A tryptophan sits in a loop of our target, a bacterial leucine-rich repeat domain-containing protein, offering a broad aromatic face and a ring NH that can donate a hydrogen bond. Our binder is a helical miniprotein of 90 residues.

Here is the target: MQSDDFVNELLDWANKHQVDDILKLCDIKNNSMNKNALLSLQSLDLSSKKLHLLPVFLFELVSIENLNLSHNQLKELPQEITQLKKLKNLDISWNHIVHNIDFLPSKIILNSAWNRPVNKKDN

And here is the starting binder: SLSKLFKKKLKEYQEKYPEEVWELLDQANDKLAKRIINIMNKLMKKITKKYLKQNPEDNATDEQLDDFFSQQDDLVKKELKKIKKMVKNQ

This is the structural model for those sequences.
Amino acid sequence: MQSDDFVNELLDWANKHQVDDILKLCDIKNNSMNKNALLSLQSLDLSSKKLHLLPVFLFELVSIENLNLSHNQLKELPQEITQLKKLKNLDISWNHIVHNIDFLPSKIILNSAWNRPVNKKDN
Amino acid sequence: SLSKLFKKKLKEYQEKYPEEVWELLDQANDKLAKRIINIMNKLMKKITKKYLKQNPEDNATDEQLDDFFSQQDDLVKKELKKIKKMVKNQ
Repeated sequence: MQSDDFVNELLDWANKHQVDDILKLCDIKNNSMNKNALLSLQSLDLSSKKLHLLPVFLFELVSIENLNLSHNQLKELPQEITQLKKLKNLDISWNHIVHNIDFLPSKIILNSAWNRPVNKKDN
Repeated sequence: SLSKLFKKKLKEYQEKYPEEVWELLDQANDKLAKRIINIMNKLMKKITKKYLKQNPEDNATDEQLDDFFSQQDDLVKKELKKIKKMVKNQ
């Protein structure tokens, strides 16, 4: 069993969602080099990907300092995001996150503008 | 730096337009969607700067803030019309 199981799931997910920041770091031939590159990634732009949720293996990327989640369809922020101990800038603007963000460390520079409940109008 | 009351009223004001803006974002390609977001973000910054020019001590009352934001509707509607044309013409 490979210790790199999250890498393959992450790459498959990144390919489905056209996450260029991840895809450009990776060489299919060398999975251990891919893991090292991913674990060193400091900035990740996931904006405008129509994401409804964030997979937990995303939070294995512990070197992230800047995470852009703007303009997605997220209803909540998973507590696993606190595994990103180096996180400095978090953009969750233009989502549907209106609850449960008080757990975020105050040191994080947070942009949470333009977040609305999804169900103000019936479907 | 901005007062709690101003931040509350700004959030309420931003909540007036989200379905219309979100519908436009759903129709836009990725490049245009990012442009729309930037336009709306800059518009709110412009409104905030305008408020601070008129009230440098940031001490407006609830009623004064309601009146201030109501005066911004024409500016916002004008910008939304431009965005609608961009989406239609993409």

That tryptophan is the target's W94, and nearby loops supply H71, H96, W114 and R116. The binder approaches them with helices 1 and 2. Every structure we discuss is computed, as is every verdict on whether binding rises, falls or holds. At each step we make substitutions in the best binder so far, the baseline, and compare the two.

## Step 1: Positions 14, 37 and 44

We begin with Q14V, I37L and M44Y, and predicted binding is weaker. In the baseline, Q14 and M44 rest against the target's W114, while I37 meets its H71 and W94. The variant cannot be placed reliably. Altered shapes beside both tryptophans may spoil the fit, but we cannot single out a culprit.

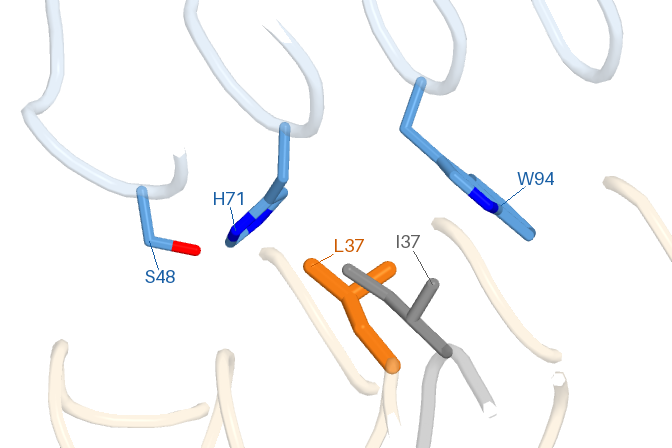
I37L beside the target's S48, H71 and W94, with the old side chain gray, the new one orange and target residues blue. In every panel, a dashed line is a polar contact in that particular model; only those that persist from model to model count as bonds in the text.

## Step 2: Positions 16, 25 and 41

K16M, L25E and N41D are strongly disfavored by the calculation. K16 only grazes the target's R116, but L25 lies against H71 and W94, and N41 hydrogen-bonds to W94. The new binding geometry is uncertain. Two carboxylates beside an aromatic surface would plausibly be costly to strip of water.

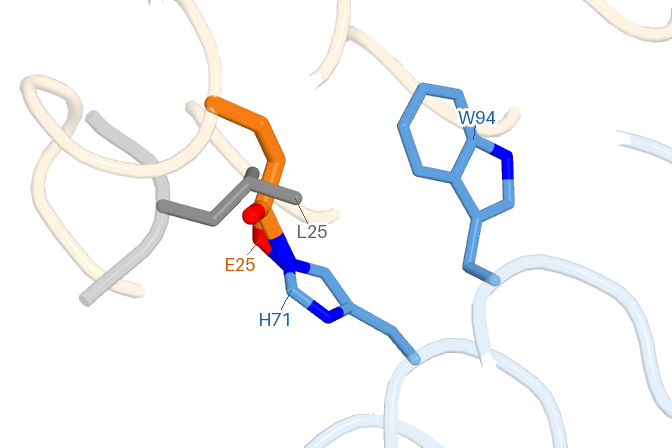
L25E with the target's H71 and W94.

## Step 3: Position 22

With W22Q alone, predicted binding is weaker. The binder's W22, on helix 1, spans the target's H71, W94, N95 and H96, and with glutamine no dependable arrangement emerges. We can infer that the large ring provides coverage that a smaller, polar side chain cannot.

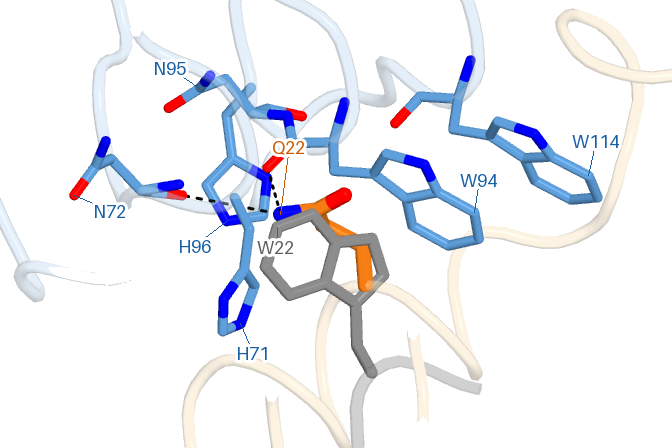
W22Q among the target's H71, W94, N95 and H96.

## Step 4: Positions 14, 21 and 37

Next come Q14M, V21D and I37F, and predicted binding falls sharply. Q14 normally touches the target's W114, while V21 and I37 both lean on W94. The variant's placement is unresolved. Aspartate would bring charge to a nonpolar contact, and phenylalanine might crowd it.

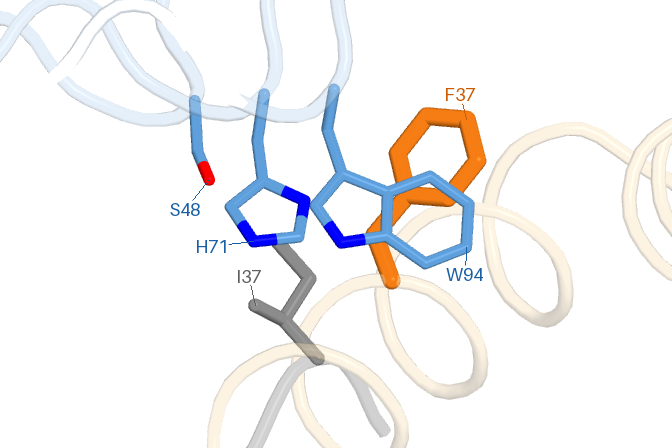
I37F near the target's S48, H71 and W94.

## Step 5: Positions 15, 22 and 40

The calculation disfavors E15K, W22Y and M40F. E15 lies against the target's R116, with a hydrogen bond involving backbone, and M40 touches both W94 and W114. We get no trustworthy new contacts. Tyrosine may cover less than W22 does, though the added positive charge or the rigid ring at 40 could also be responsible.

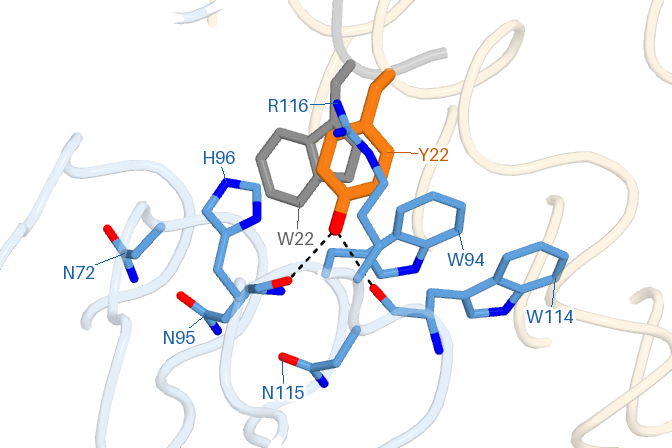
W22Y with the target's W94, H96, W114 and R116.

## Step 6: Positions 25, 33 and 37

L25M, A33S and I37K together give weaker predicted binding. L25 and I37 share the target's H71 and W94, while A33 just brushes H71. The variant finds no clear position. Lysine's charge on that aromatic patch is a reasonable suspect, although it is not tested alone.

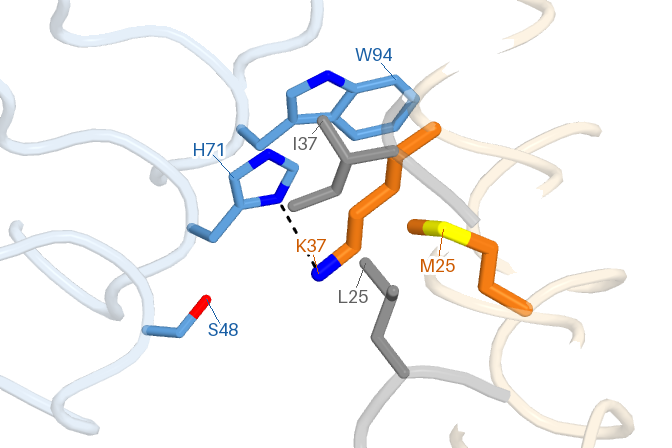
I37K and L25M beside the target's H71 and W94.

## Step 7: Position 15

E15P leaves predicted binding about the same. The glutamate's contact and hydrogen bond with the target's R116 disappear, and proline only skims N115. Apparently those interactions are dispensable here, so a hydrogen bond in a model need not be an important one. With nothing gained, we keep E15.

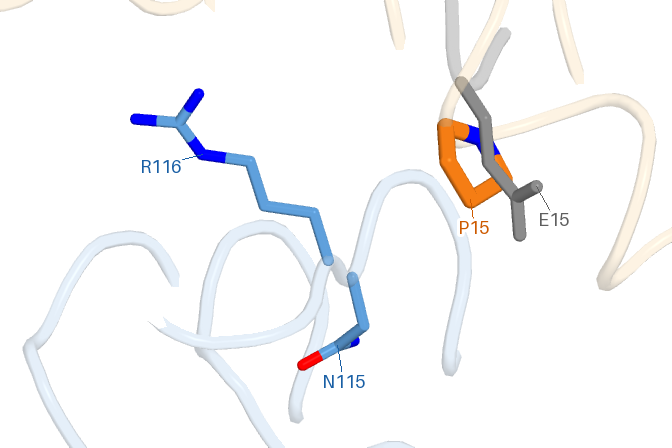
E15P near the target's N115 and R116.

## Step 8: Positions 19, 22 and 33

For E19Q, W22V and A33T, predicted binding is weaker. E19 and A33 make only glancing contact, with the target's K121 and H71 respectively, whereas W22 has a wide footprint. The new complex is uncertain, but valine's short reach is the likeliest explanation, in line with step 3.

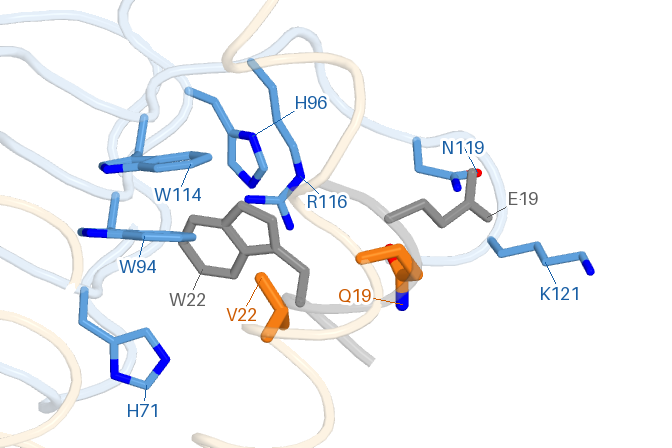
W22V and E19Q with the target's W94, H96, R116 and K121.

## Step 9: Positions 14, 16 and 30

Q14D, K16R and D30E are disfavored by the calculation. Q14 sits against the target's W114, K16 hardly reaches R116, and D30 has no consistent partner in this baseline. We cannot read contacts for the variant. Two substitutions are conservative, which casts some suspicion on the new charge beside W114.

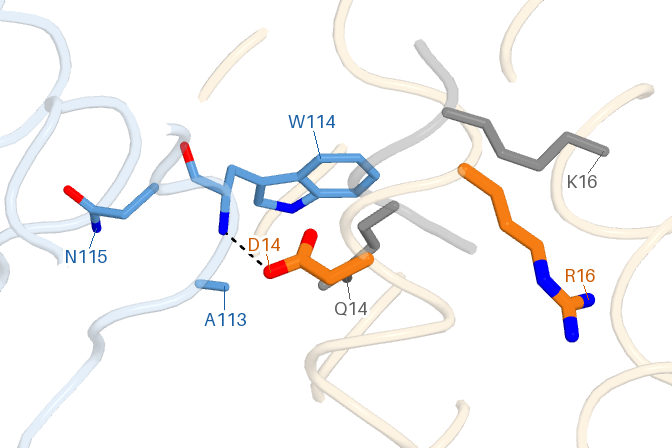
Q14D and K16R near the target's A113, W114 and N115.

## Step 10: Positions 19, 25 and 41

Predicted binding is much weaker with E19D, L25N and N41Y. E19 is marginal here, but L25 covers part of the target's W94 and N41 supplies the hydrogen bond to it. No reliable complex results. A polar group at 25 and a bulky ring at 41 could each disturb how that tryptophan is held.

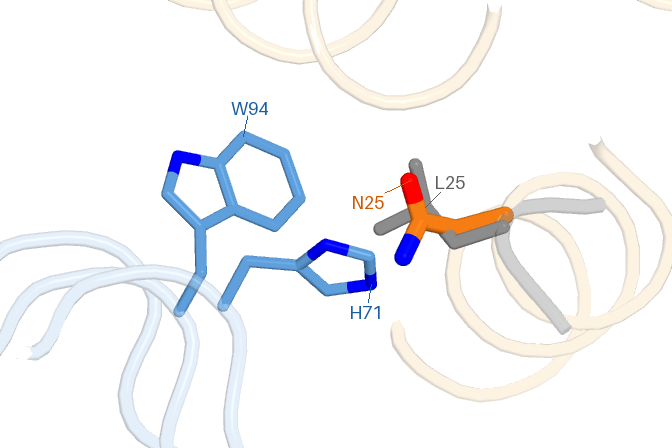
L25N beside the target's H71 and W94, with the variant laid onto the earlier design's pose.

## Step 11: Position 40

With M40I alone, predicted binding is stronger. Isoleucine on helix 2 touches the target's W94 and W114, just as methionine does, and the binder's V21 now reaches W114 too. A compact, less flexible side chain may let both helices settle against the rings. We carry I40 forward in the new baseline.

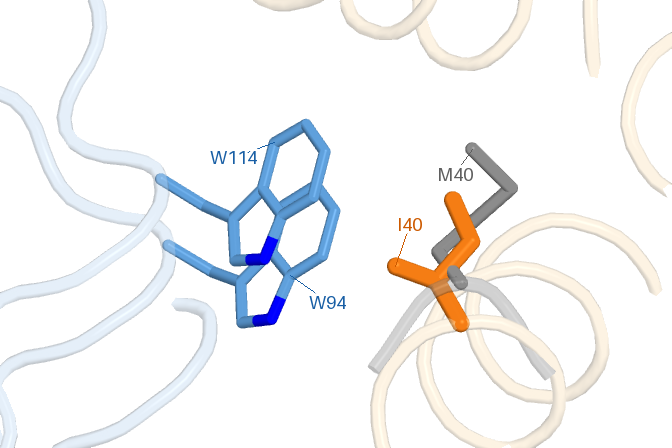
M40I with the target's W94 and W114.

## Step 12: Positions 29, 40 and 64

N29P, I40M and Q64E make predicted binding far weaker. I40 contacts both target tryptophans, while N29 in a loop and Q64 on helix 3 have no regular partner. The variant cannot be positioned with confidence. Restoring methionine presumably gives back the previous gain, and proline may also distort the loop.

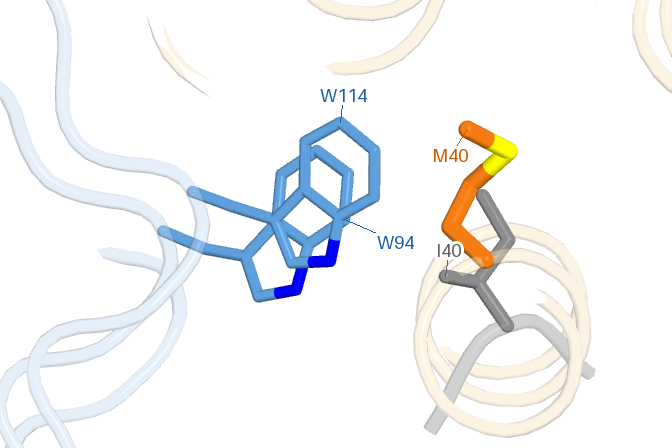
I40M beside the target's W94 and W114.

## Step 13: Position 19

The calculation disfavors E19S. In the model of our current baseline, E19 forms a salt bridge with the target's R116, whereas serine scarcely reaches it. Since this is the only substitution, we have good reason to think the long, acidic side chain contributes.

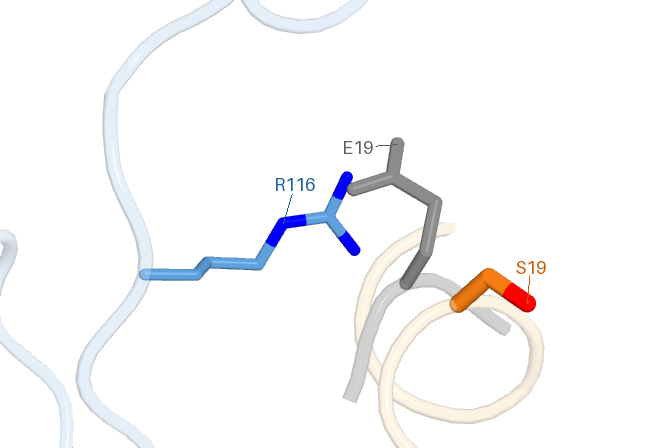
E19S beside the target's R116.

## Step 14: Positions 17, 30 and 40

Y17F, D30S and I40V leave predicted binding essentially unchanged. Phenylalanine keeps tyrosine's contact with the target's W114, and valine still meets both tryptophans. Serine trades D30's salt bridge with K50 for a light touch on S48.

Elsewhere, the binder's W22 gains contact with W114 and V21 loses it, while the D26 salt bridge to R116 and the N41 hydrogen bond to W94 vanish. The interface seems able to rearrange while its nonpolar center holds. The baseline stays.

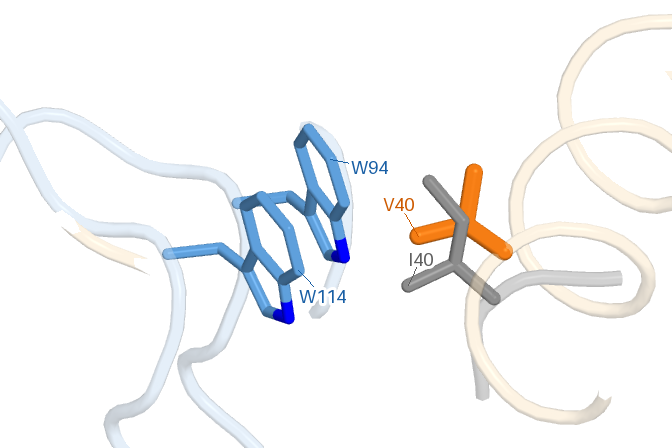
I40V with the target's W94 and W114.

## Step 15: Position 25

L25S by itself brings a large drop in predicted binding. Leucine lies on the target's W94, and with serine the binder has no well-defined placement. This isolates what earlier combinations only suggested: a small polar residue probably cannot replace the hydrophobic cover leucine provides.

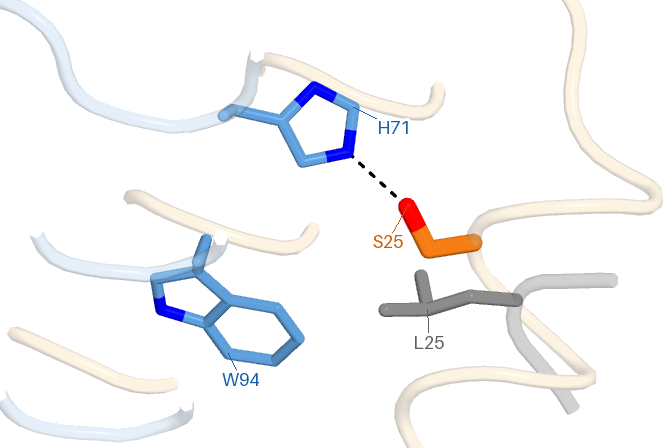
L25S near the target's H71 and W94.

## Step 16: Positions 19, 25 and 30

E19Q, L25R and D30E are heavily disfavored by the calculation. These positions contact the target's R116, W94 and K50 respectively, and the new geometry is unresolved. Glutamine removes a salt-bridging charge and arginine replaces the leucine on W94. Steps 13 and 15 suggest that both could hurt.

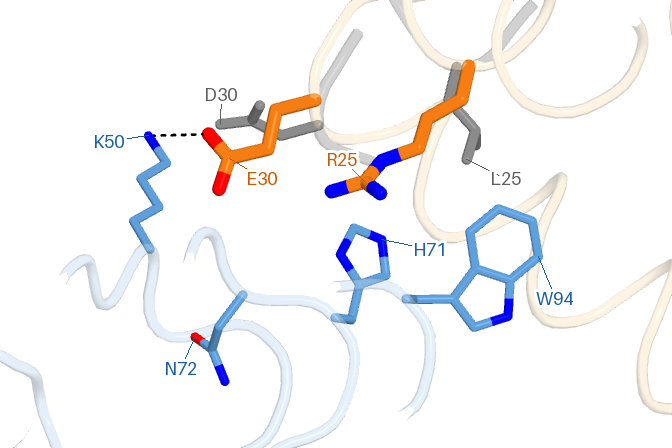
L25R and D30E with the target's K50, H71 and W94.

## Step 17: Positions 17, 26 and 30

With Y17K, D26W and D30Y, predicted binding is much weaker. Y17 rests on the target's W114, while D26 and D30 pair with R116 and K50. No convincing complex emerges. Step 14 loses both salt bridges without a net penalty, so the missing ring at 17 or the added bulk may matter more.

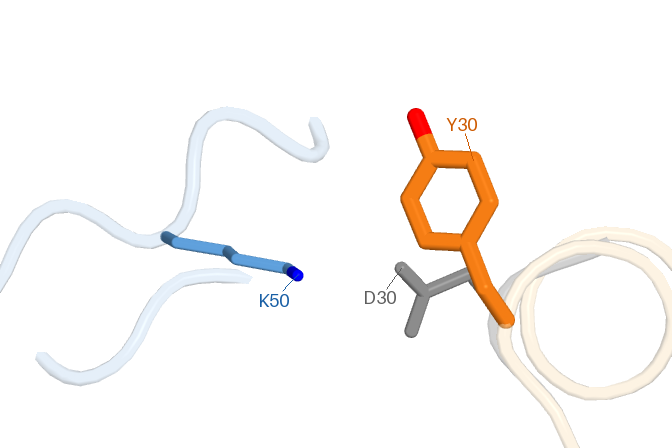
D30Y beside the target's K50, with the variant laid onto the earlier design's pose.

## Step 18: Position 44

M44L is strongly disfavored by the calculation. M44, on helix 2, only grazes the target's W114 in this baseline, yet the leucine variant cannot be placed reliably. So light a contact does not explain so large an effect. Perhaps methionine's unbranched, flexible chain fits where leucine does not.

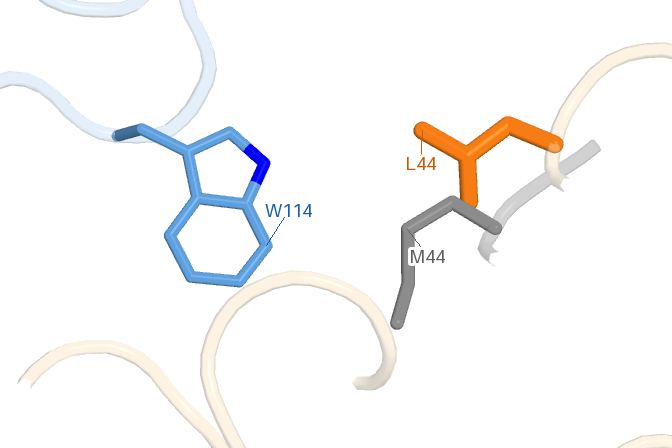
M44L beside the target's W114.

## Step 19: Positions 18, 63 and 64

P18L, E63K and Q64E make predicted binding much stronger. Proline hardly meets the target's W114, whereas leucine lies against W114, N115 and R116. Positions 63 and 64, on helix 3, have no steady target contact before or after. Leucine's added surface, and perhaps a more regular helix 1, is the likely explanation, though no variant isolates it. We keep all three substitutions.

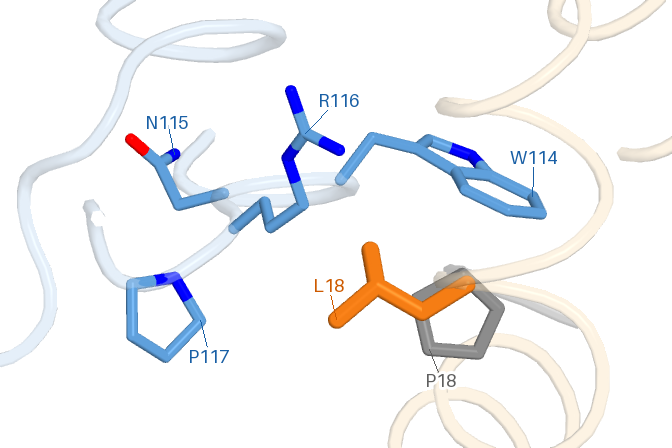
P18L with the target's W114, N115, R116 and P117.

## What this target wants

The best design overall carries P18L, M40I, E63K and Q64E. Its modelled interface is confident, and its predicted binding is far stronger than the starting binder's.

Here is its sequence: SLSKLFKKKLKEYQEKYLEEVWELLDQANDKLAKRIINIINKLMKKITKKYLKQNPEDNATDKELDDFFSQQDDLVKKELKKIKKMVKNQ

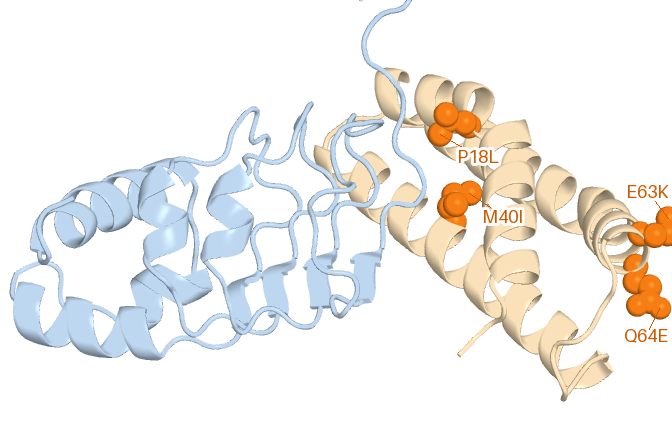
The whole final complex, with the target pale blue, the binder pale orange and side chains that differ from the start as orange spheres.

The predictions favor a nonpolar surface fitted around the target's W94 and W114. On the binder, single substitutions support a large aromatic residue at 22, leucine at 25, isoleucine over methionine at 40, and methionine over leucine at 44. Combined substitutions suggest leucine at 18, a ring at 17 and tolerance for valine at 40. V21, I37 and Q14 complete the surface, though none is tested alone.

Around that center, the predictions favor glutamate at 19, facing the target's R116. The salt bridges from D26 and D30 and the hydrogen bond from N41 remain in the best design, but appear more negotiable.

They argue against shrinking W22, placing polar or charged side chains on the hydrophobic patch, especially at 25, and assuming that one nonpolar residue can stand in for another. Beside these tryptophans, the calculation appears to reward shape as well as hydrophobicity.